Substitutions in a nanobody designed against PspE

The target was the thiosulfate sulfurtransferase PspE from Acholeplasma.

Target sequence: MFQKITTSELEKLMQLGNIKIIDVREKDEVDSGHIEGIIHIPLGELTSHLNKLKKNQVYYIICRTGNRSHIAAEILTELGYKVVNILGGMSCYNGELA

Starting nanobody sequence: QVQLVESGGGLVQAGGTLKLSCAASGSGFRILKMAWYRQAPGKQRELVASILLGGYIEYADSVKGRFTISKDNAENTLYLRMNSLKPEDTAVYYCKAEVRIDGVYAVYWGQGTQVTVSS

The predicted pose of the binder on its target:
């Protein structure tokens, strides 16, 4: 039970202000290009880093294609976090990279 | 409360196979992640393999290609099939479960099962 948006919608939201994005890809994927300012938590380490997350904050979850971020969104939703999955992931993202 | 009971350990010759089981019991919990850890004498406990809600699996580099983690969701039982065992796999193997119970995140450990691999 979590919302899903496209990369185009994400790009528009990024122009509007400070949104919180969690990138659940592996370190080497992130090092090859990522959105500036993301919170990097590889999917396998997600539950070890819950202390970095707040229940009153919306997090946009991204991976390469949307599949790993869907799993992350399921887990975080089970734990009461507010999350949105990014359909298509970094593969479909056309914004700037860091 | 969640209780984890491991079984399937024992003594085996190098090159052999063992299958570990970890049965999770209790009520009112949902498994978010299950994992196998191991601890050799004088060493730190280390991750062997894990499986998340949704089926995402990770393995330690030292066991990739030899060990297979799986889970029977109907029985809430975690398995570890260990092939091509080496003396360095000798350890106590622990089951870990990360769950949502009573609306909160909680971690449970089993008591461990001994695996001894003779050369």

All structures and binding outcomes described here were predicted by computation, and none was measured.

The first step, Leu53Ile + Tyr56Leu, was predicted to lower affinity sharply relative to the parent sequence, meaning the best design so far. In the binder's CDR2, Leu53 had rested against target Glu74 and Ile75, and Tyr56 against target Leu43 and Arg68. The variant could not be placed reliably on the target. Both replacements were hydrophobic, which suggested that hydrophobicity alone was not enough at one or both positions.

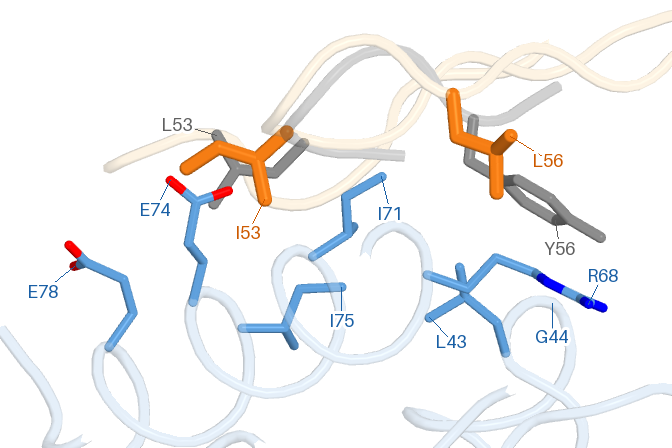
Leu53Ile + Tyr56Leu near target Leu43, Arg68, Glu74 and Ile75, with old side chains gray, new ones orange and target residues blue. In every panel, a dashed line is a polar contact in that particular model; the text goes by what most predictions agree on, which may be fewer bonds.

The binder bearing Arg100Lys + Tyr105Lys was expected to hold the target far less well than the parent. In CDR3, Arg100 had formed a salt bridge with target Glu78 and a hydrogen bond to its backbone, while Tyr105 had covered target Thr47, Leu50 and Leu79. No dependable binding mode emerged. Either losing arginine's branched hydrogen-bonding group or putting a charge on a largely nonpolar patch could have been responsible.

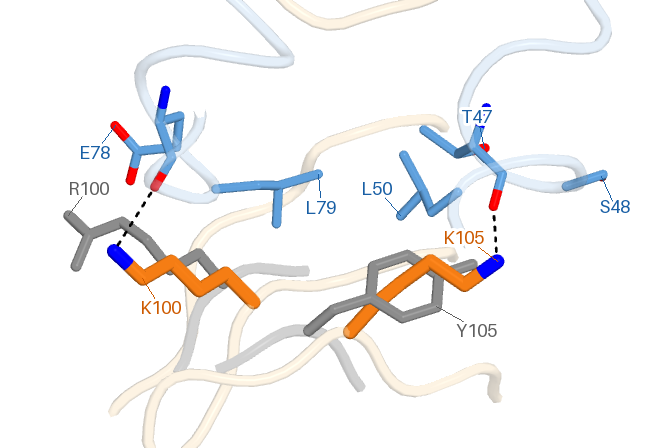
Arg100Lys + Tyr105Lys beside target Thr47, Leu50, Glu78 and Leu79.

The Lys33Arg + Leu53Gln variant performed far worse than the parent in the modelling, and its placement was uncertain. Lys33 in CDR1 had donated a hydrogen bond to the backbone of target Gly44. The bulkier arginine may have fitted that loop poorly, or the polar glutamine may have been a poor partner for target Ile75.

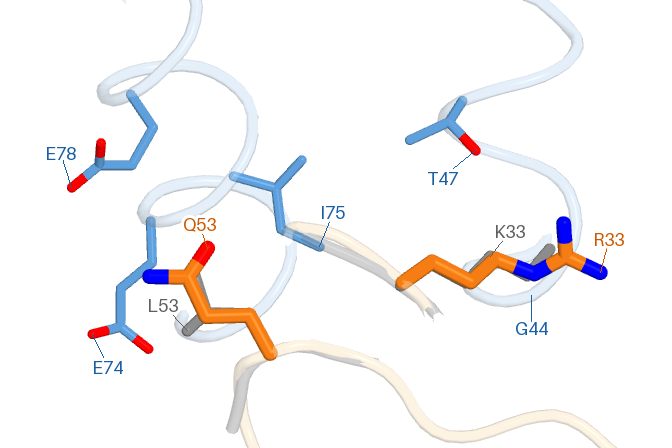
Lys33Arg + Leu53Gln laid onto the parent's pose, near target Gly44, Glu74 and Ile75.

For Arg30His + Leu52Val, the binding prediction was a large loss. Arg30 in CDR1 had paired with target Glu78, and Leu52 in CDR2 had lain against target Leu43 and Ile75. Both replacements shortened the side chain, and histidine also gave up most of the charge, but without a credible complex neither could be singled out.

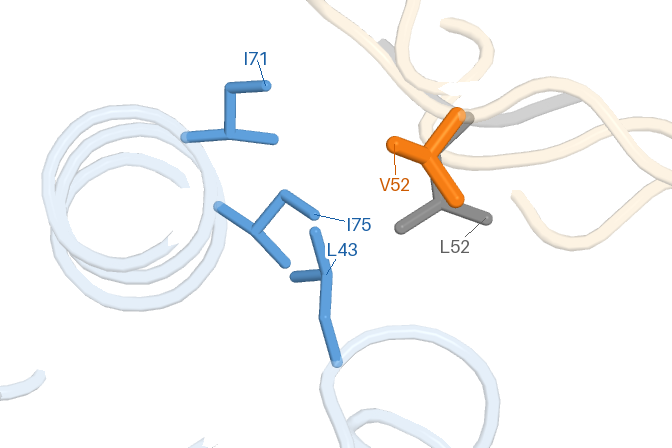
Leu52Val among target Leu43, Ile71 and Ile75.

With Tyr56Pro, predicted binding fell steeply, and the nanobody had no well-defined position on the target. Proline removed the aromatic ring that had met target Leu43 and Arg68, and its constrained backbone may also have distorted CDR2.

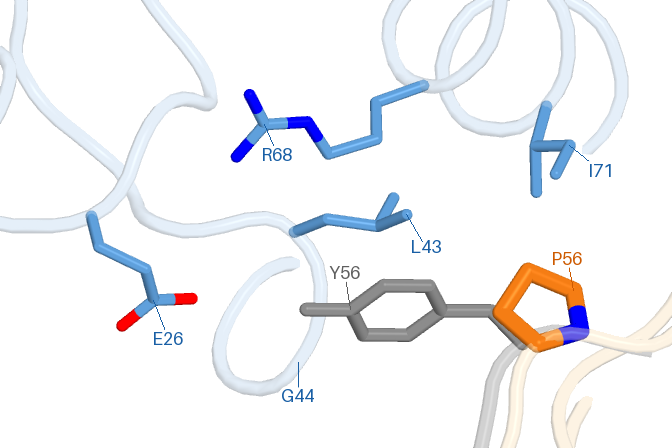
Tyr56Pro facing target Leu43, Arg68 and Ile71.

Glu98Arg + Arg100Lys was computed to be strongly affinity-lowering and gave no trustworthy complex. Binder Glu98 had made a hydrogen bond with target Thr47. Reversing its charge could have disrupted that bond, while lysine at position 100 may have engaged target Glu78 less well than arginine. The starting design remained the parent sequence.

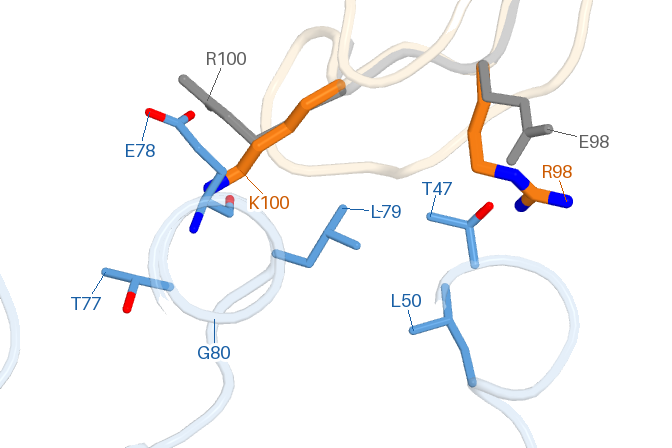
Glu98Arg + Arg100Lys superimposed on the parent's pose, near target Thr47, Glu78 and Leu79.

The binder carrying Gly103Tyr + Tyr105Phe was predicted to adhere better than the parent, and it became the new parent sequence. In CDR3, Gly103 had made no lasting contact, whereas Tyr103 grazed target Glu78. Phe105 still covered target Thr47, Leu50 and Leu79, so the tyrosine hydroxyl appeared dispensable on that patch. The gain came although binder Arg100 lost its hydrogen bond to the Glu78 backbone, and it could not be assigned to either substitution alone.

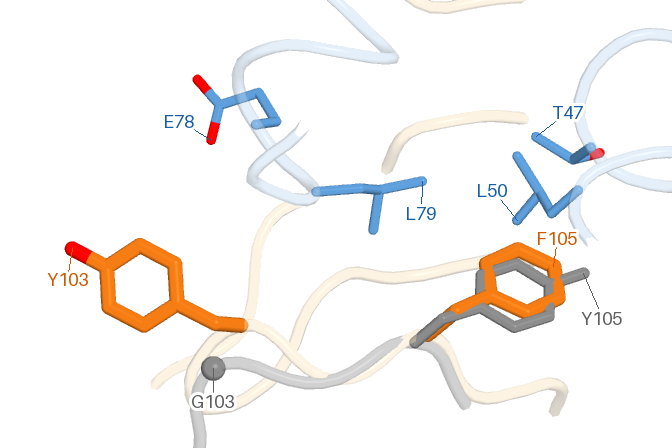
Gly103Tyr + Tyr105Phe with target Thr47, Leu50, Glu78 and Leu79.

The Arg30Lys + Val104Glu variant outperformed the parent in the predictions and was carried forward. Binder Lys30 preserved both the packing and the salt bridge with target Glu78, suggesting that either cation could serve there. Glu104 brushed target Leu79, where valine had made no consistent contact. These small differences did not explain the gain.

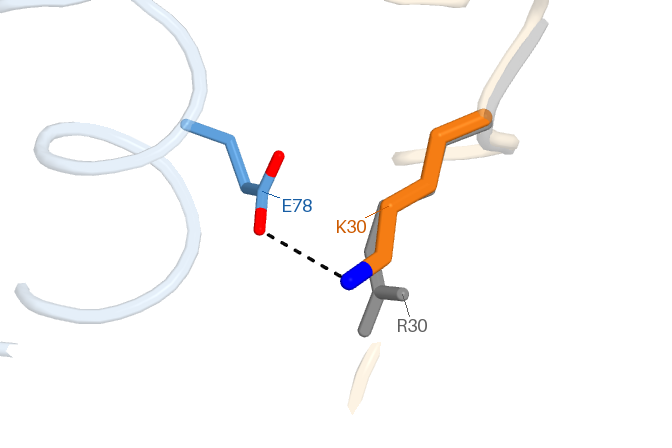
Arg30Lys next to target Glu78.

The computed result for Arg100Gln + Tyr103Thr was a large loss of binding. Neutral Gln100 gave up the salt bridge to target Glu78 and only skimmed Leu79, on which arginine had rested. Thr103 lost the light touch that tyrosine had by then made with target Lys55. The nanobody also shifted: its Lys30 and Leu32 stopped packing against target Glu78, Leu32 reached target Thr47, and Leu53 moved from target Ile75 to Glu78 and Leu79. Arg100 may therefore have helped fix the orientation, although the step did not isolate it.

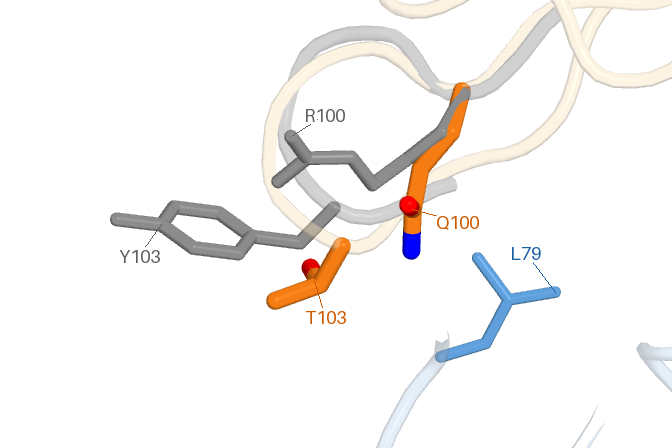
Arg100Gln + Tyr103Thr near target Leu79, with the parent laid onto the new pose.

Modelled binding dropped greatly with Gly54Asn + Arg100His, and no reliable arrangement was found. Gly54 in CDR2 had lain just within reach of target Ile71 and Glu74, where an added side chain might have caused crowding. Histidine, short and mostly neutral, was unlikely to reproduce arginine's salt bridge with target Glu78.

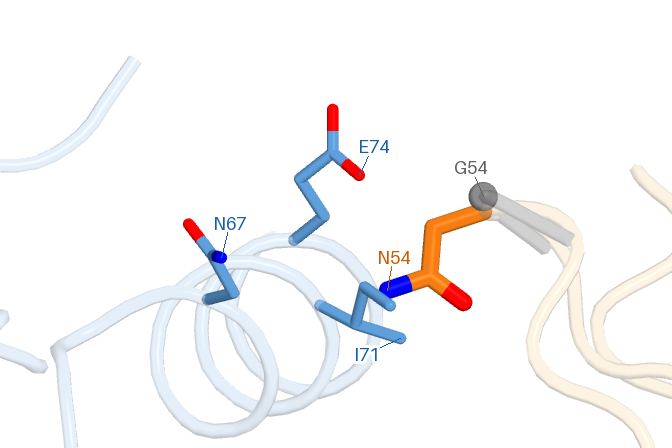
Gly54Asn laid onto the parent's pose, beside target Asn67, Ile71 and Glu74.

Leu32Lys + Leu53Tyr was predicted to reduce affinity severely and left the binding mode unresolved. Both binder leucines had leaned on a helical stretch of the target, Leu32 at Glu78 and Leu79, and Leu53 at Glu74 and Ile75. Despite the nearby acids, this surface may have favored compact nonpolar side chains over a new charge or a large ring.

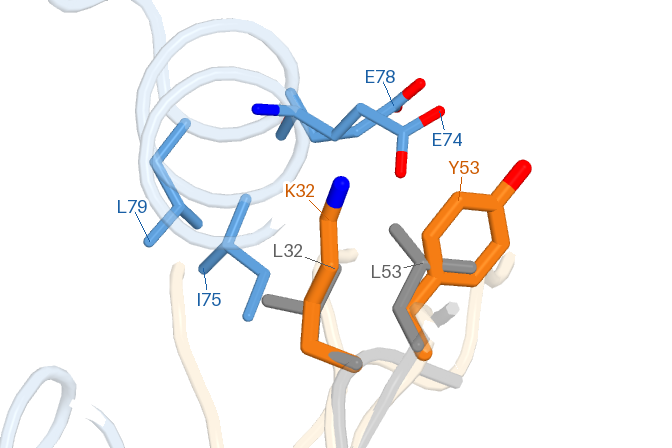
Leu32Lys + Leu53Tyr overlaid on the parent's pose, with target Glu74, Ile75, Glu78 and Leu79.

The binder bearing Arg100Trp was expected to bind far more weakly than the parent and could not be positioned with confidence. Arginine had combined a salt bridge to target Glu78 with packing against Leu79. Tryptophan offered ample packing surface but no charge, so this single substitution pointed to a need for arginine's charge, its slender shape, or both.

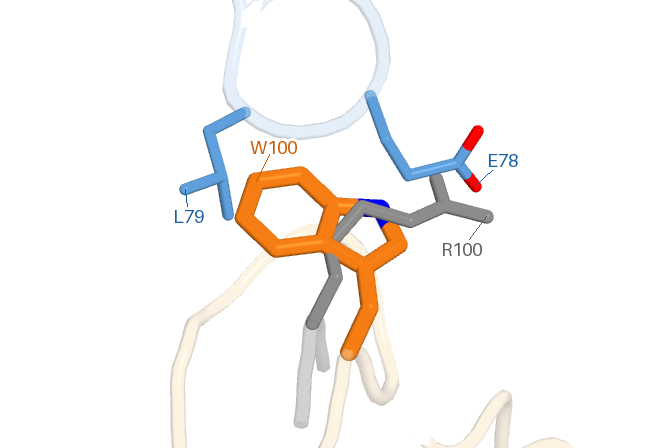
Arg100Trp opposite target Glu78 and Leu79.

The Phe105Leu variant performed better than the parent in the modelling and replaced it. Leucine stayed against target Thr47 and Leu50 but no longer reached Leu79. An aromatic ring was thus unnecessary here. The smaller side chain may have let CDR3 settle more comfortably, though its own contacts did not account for the improvement.

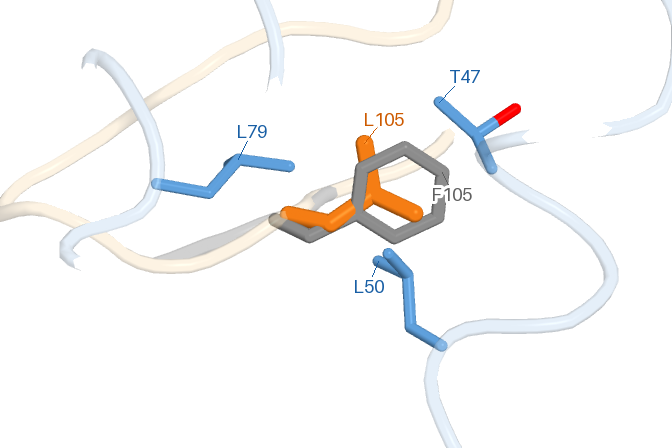
Phe105Leu with target Thr47, Leu50 and Leu79.

For Tyr56Phe + Leu105Phe, the binding prediction was a loss. Binder Phe56 kept its contact with target Leu43 but lost that with Arg68, while Phe105 regained target Leu79. The tyrosine hydroxyl may have helped beside the polar Arg68, but undoing the preceding step could have explained the loss by itself.

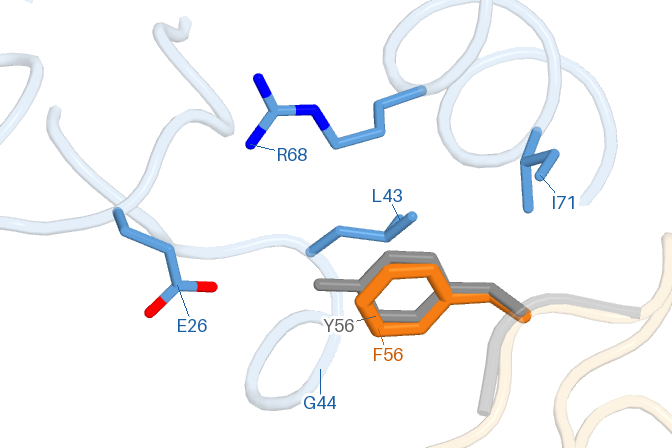
Tyr56Phe near target Glu26, Leu43 and Arg68.

With Gly54Pro, computed binding went down. Proline pressed against target Ile71, which glycine had scarcely reached, but the neighboring binder Leu53 came away from target Ile75. Stiffening CDR2 apparently cost more than the new contact returned.

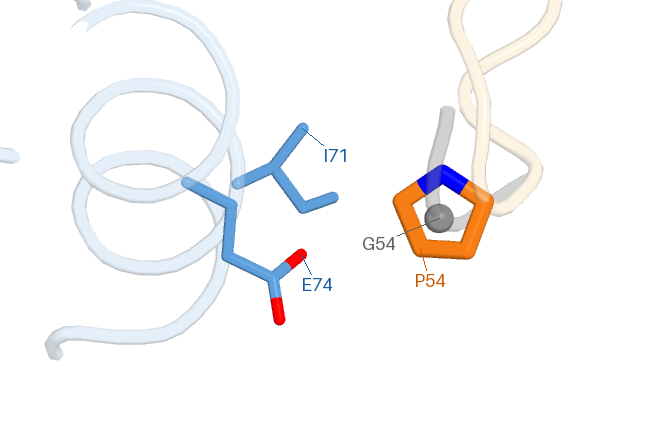
Gly54Pro beside target Ile71 and Glu74.

Arg100Gly + Leu105Asn was predicted to be strongly affinity-lowering. Gly100 lost hold of target Glu78 and kept only a faint contact with Leu79, and binder Lys30 also lost its salt bridge to Glu78. The polar Asn105 lay on target Leu50 and Leu79 rather than Thr47 and Leu50, and binder Tyr103 gained contact with target Gly80. The missing ion pairs were a plausible cause, as was an amide placed against leucines.

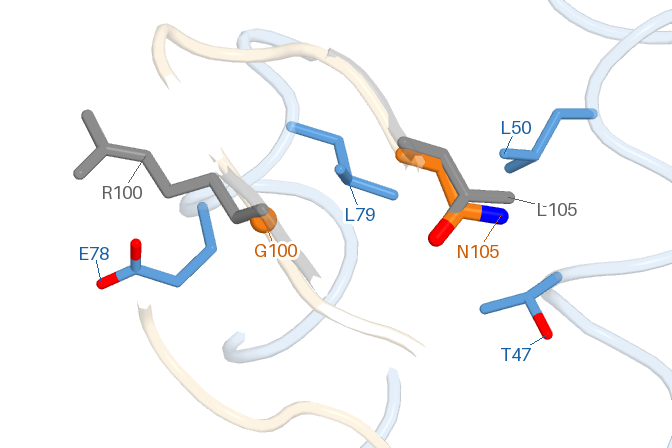
Arg100Gly + Leu105Asn with target Thr47, Leu50, Glu78 and Leu79.

The best design overall carried Arg30Lys + Gly103Tyr + Val104Glu + Tyr105Leu. It was predicted to bind far better than the starting nanobody, and its interface was modelled with confidence.

Final sequence: QVQLVESGGGLVQAGGTLKLSCAASGSGFKILKMAWYRQAPGKQRELVASILLGGYIEYADSVKGRFTISKDNAENTLYLRMNSLKPEDTAVYYCKAEVRIDYELAVYWGQGTQVTVSS

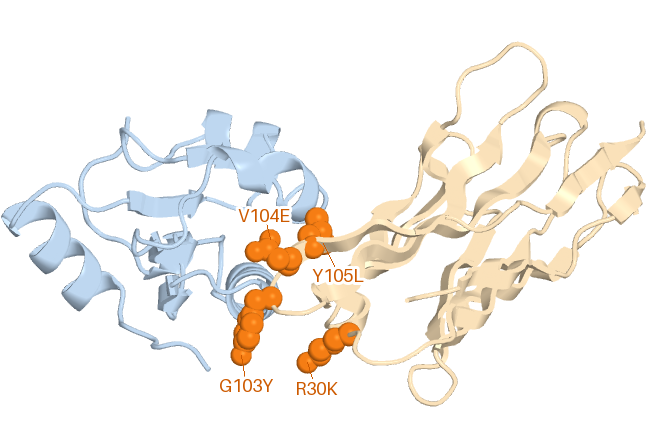
The whole final complex, with the target pale blue, the binder pale orange and the side chains that differ from the start as orange spheres.

Taken together, the predictions favored a binder that met target Glu78 with positive charge and covered the nearby hydrophobic surface with nonpolar side chains. The charge came from Lys30 and Arg100. Position 30 accepted lysine or arginine, whereas every variant lacking Arg100 fared far worse, although only tryptophan was tried alone. Binder Leu32, Leu52 and Leu53 between them covered target Leu43, Ile75 and Leu79, and binder Tyr56 spanned target Leu43 and Arg68. At position 105, facing target Thr47 and Leu50, leucine was preferred to phenylalanine.

The favored design also kept hydrogen bonds from binder Lys33 to the backbone of target Gly44 and from binder Glu98 to target Thr47. Its Tyr103 rested on target Leu79 and made a backbone hydrogen bond to target Lys55, which in turn formed a salt bridge with binder Glu104, suggesting a use for a ring and an acid at these positions. The predictions argued against replacing Arg100 and against proline at 54 or 56. Less certainly, because the evidence came from paired substitutions, they also disfavored lysine or asparagine at 105 and changes to Leu32, Lys33, Leu52, Leu53 or Glu98.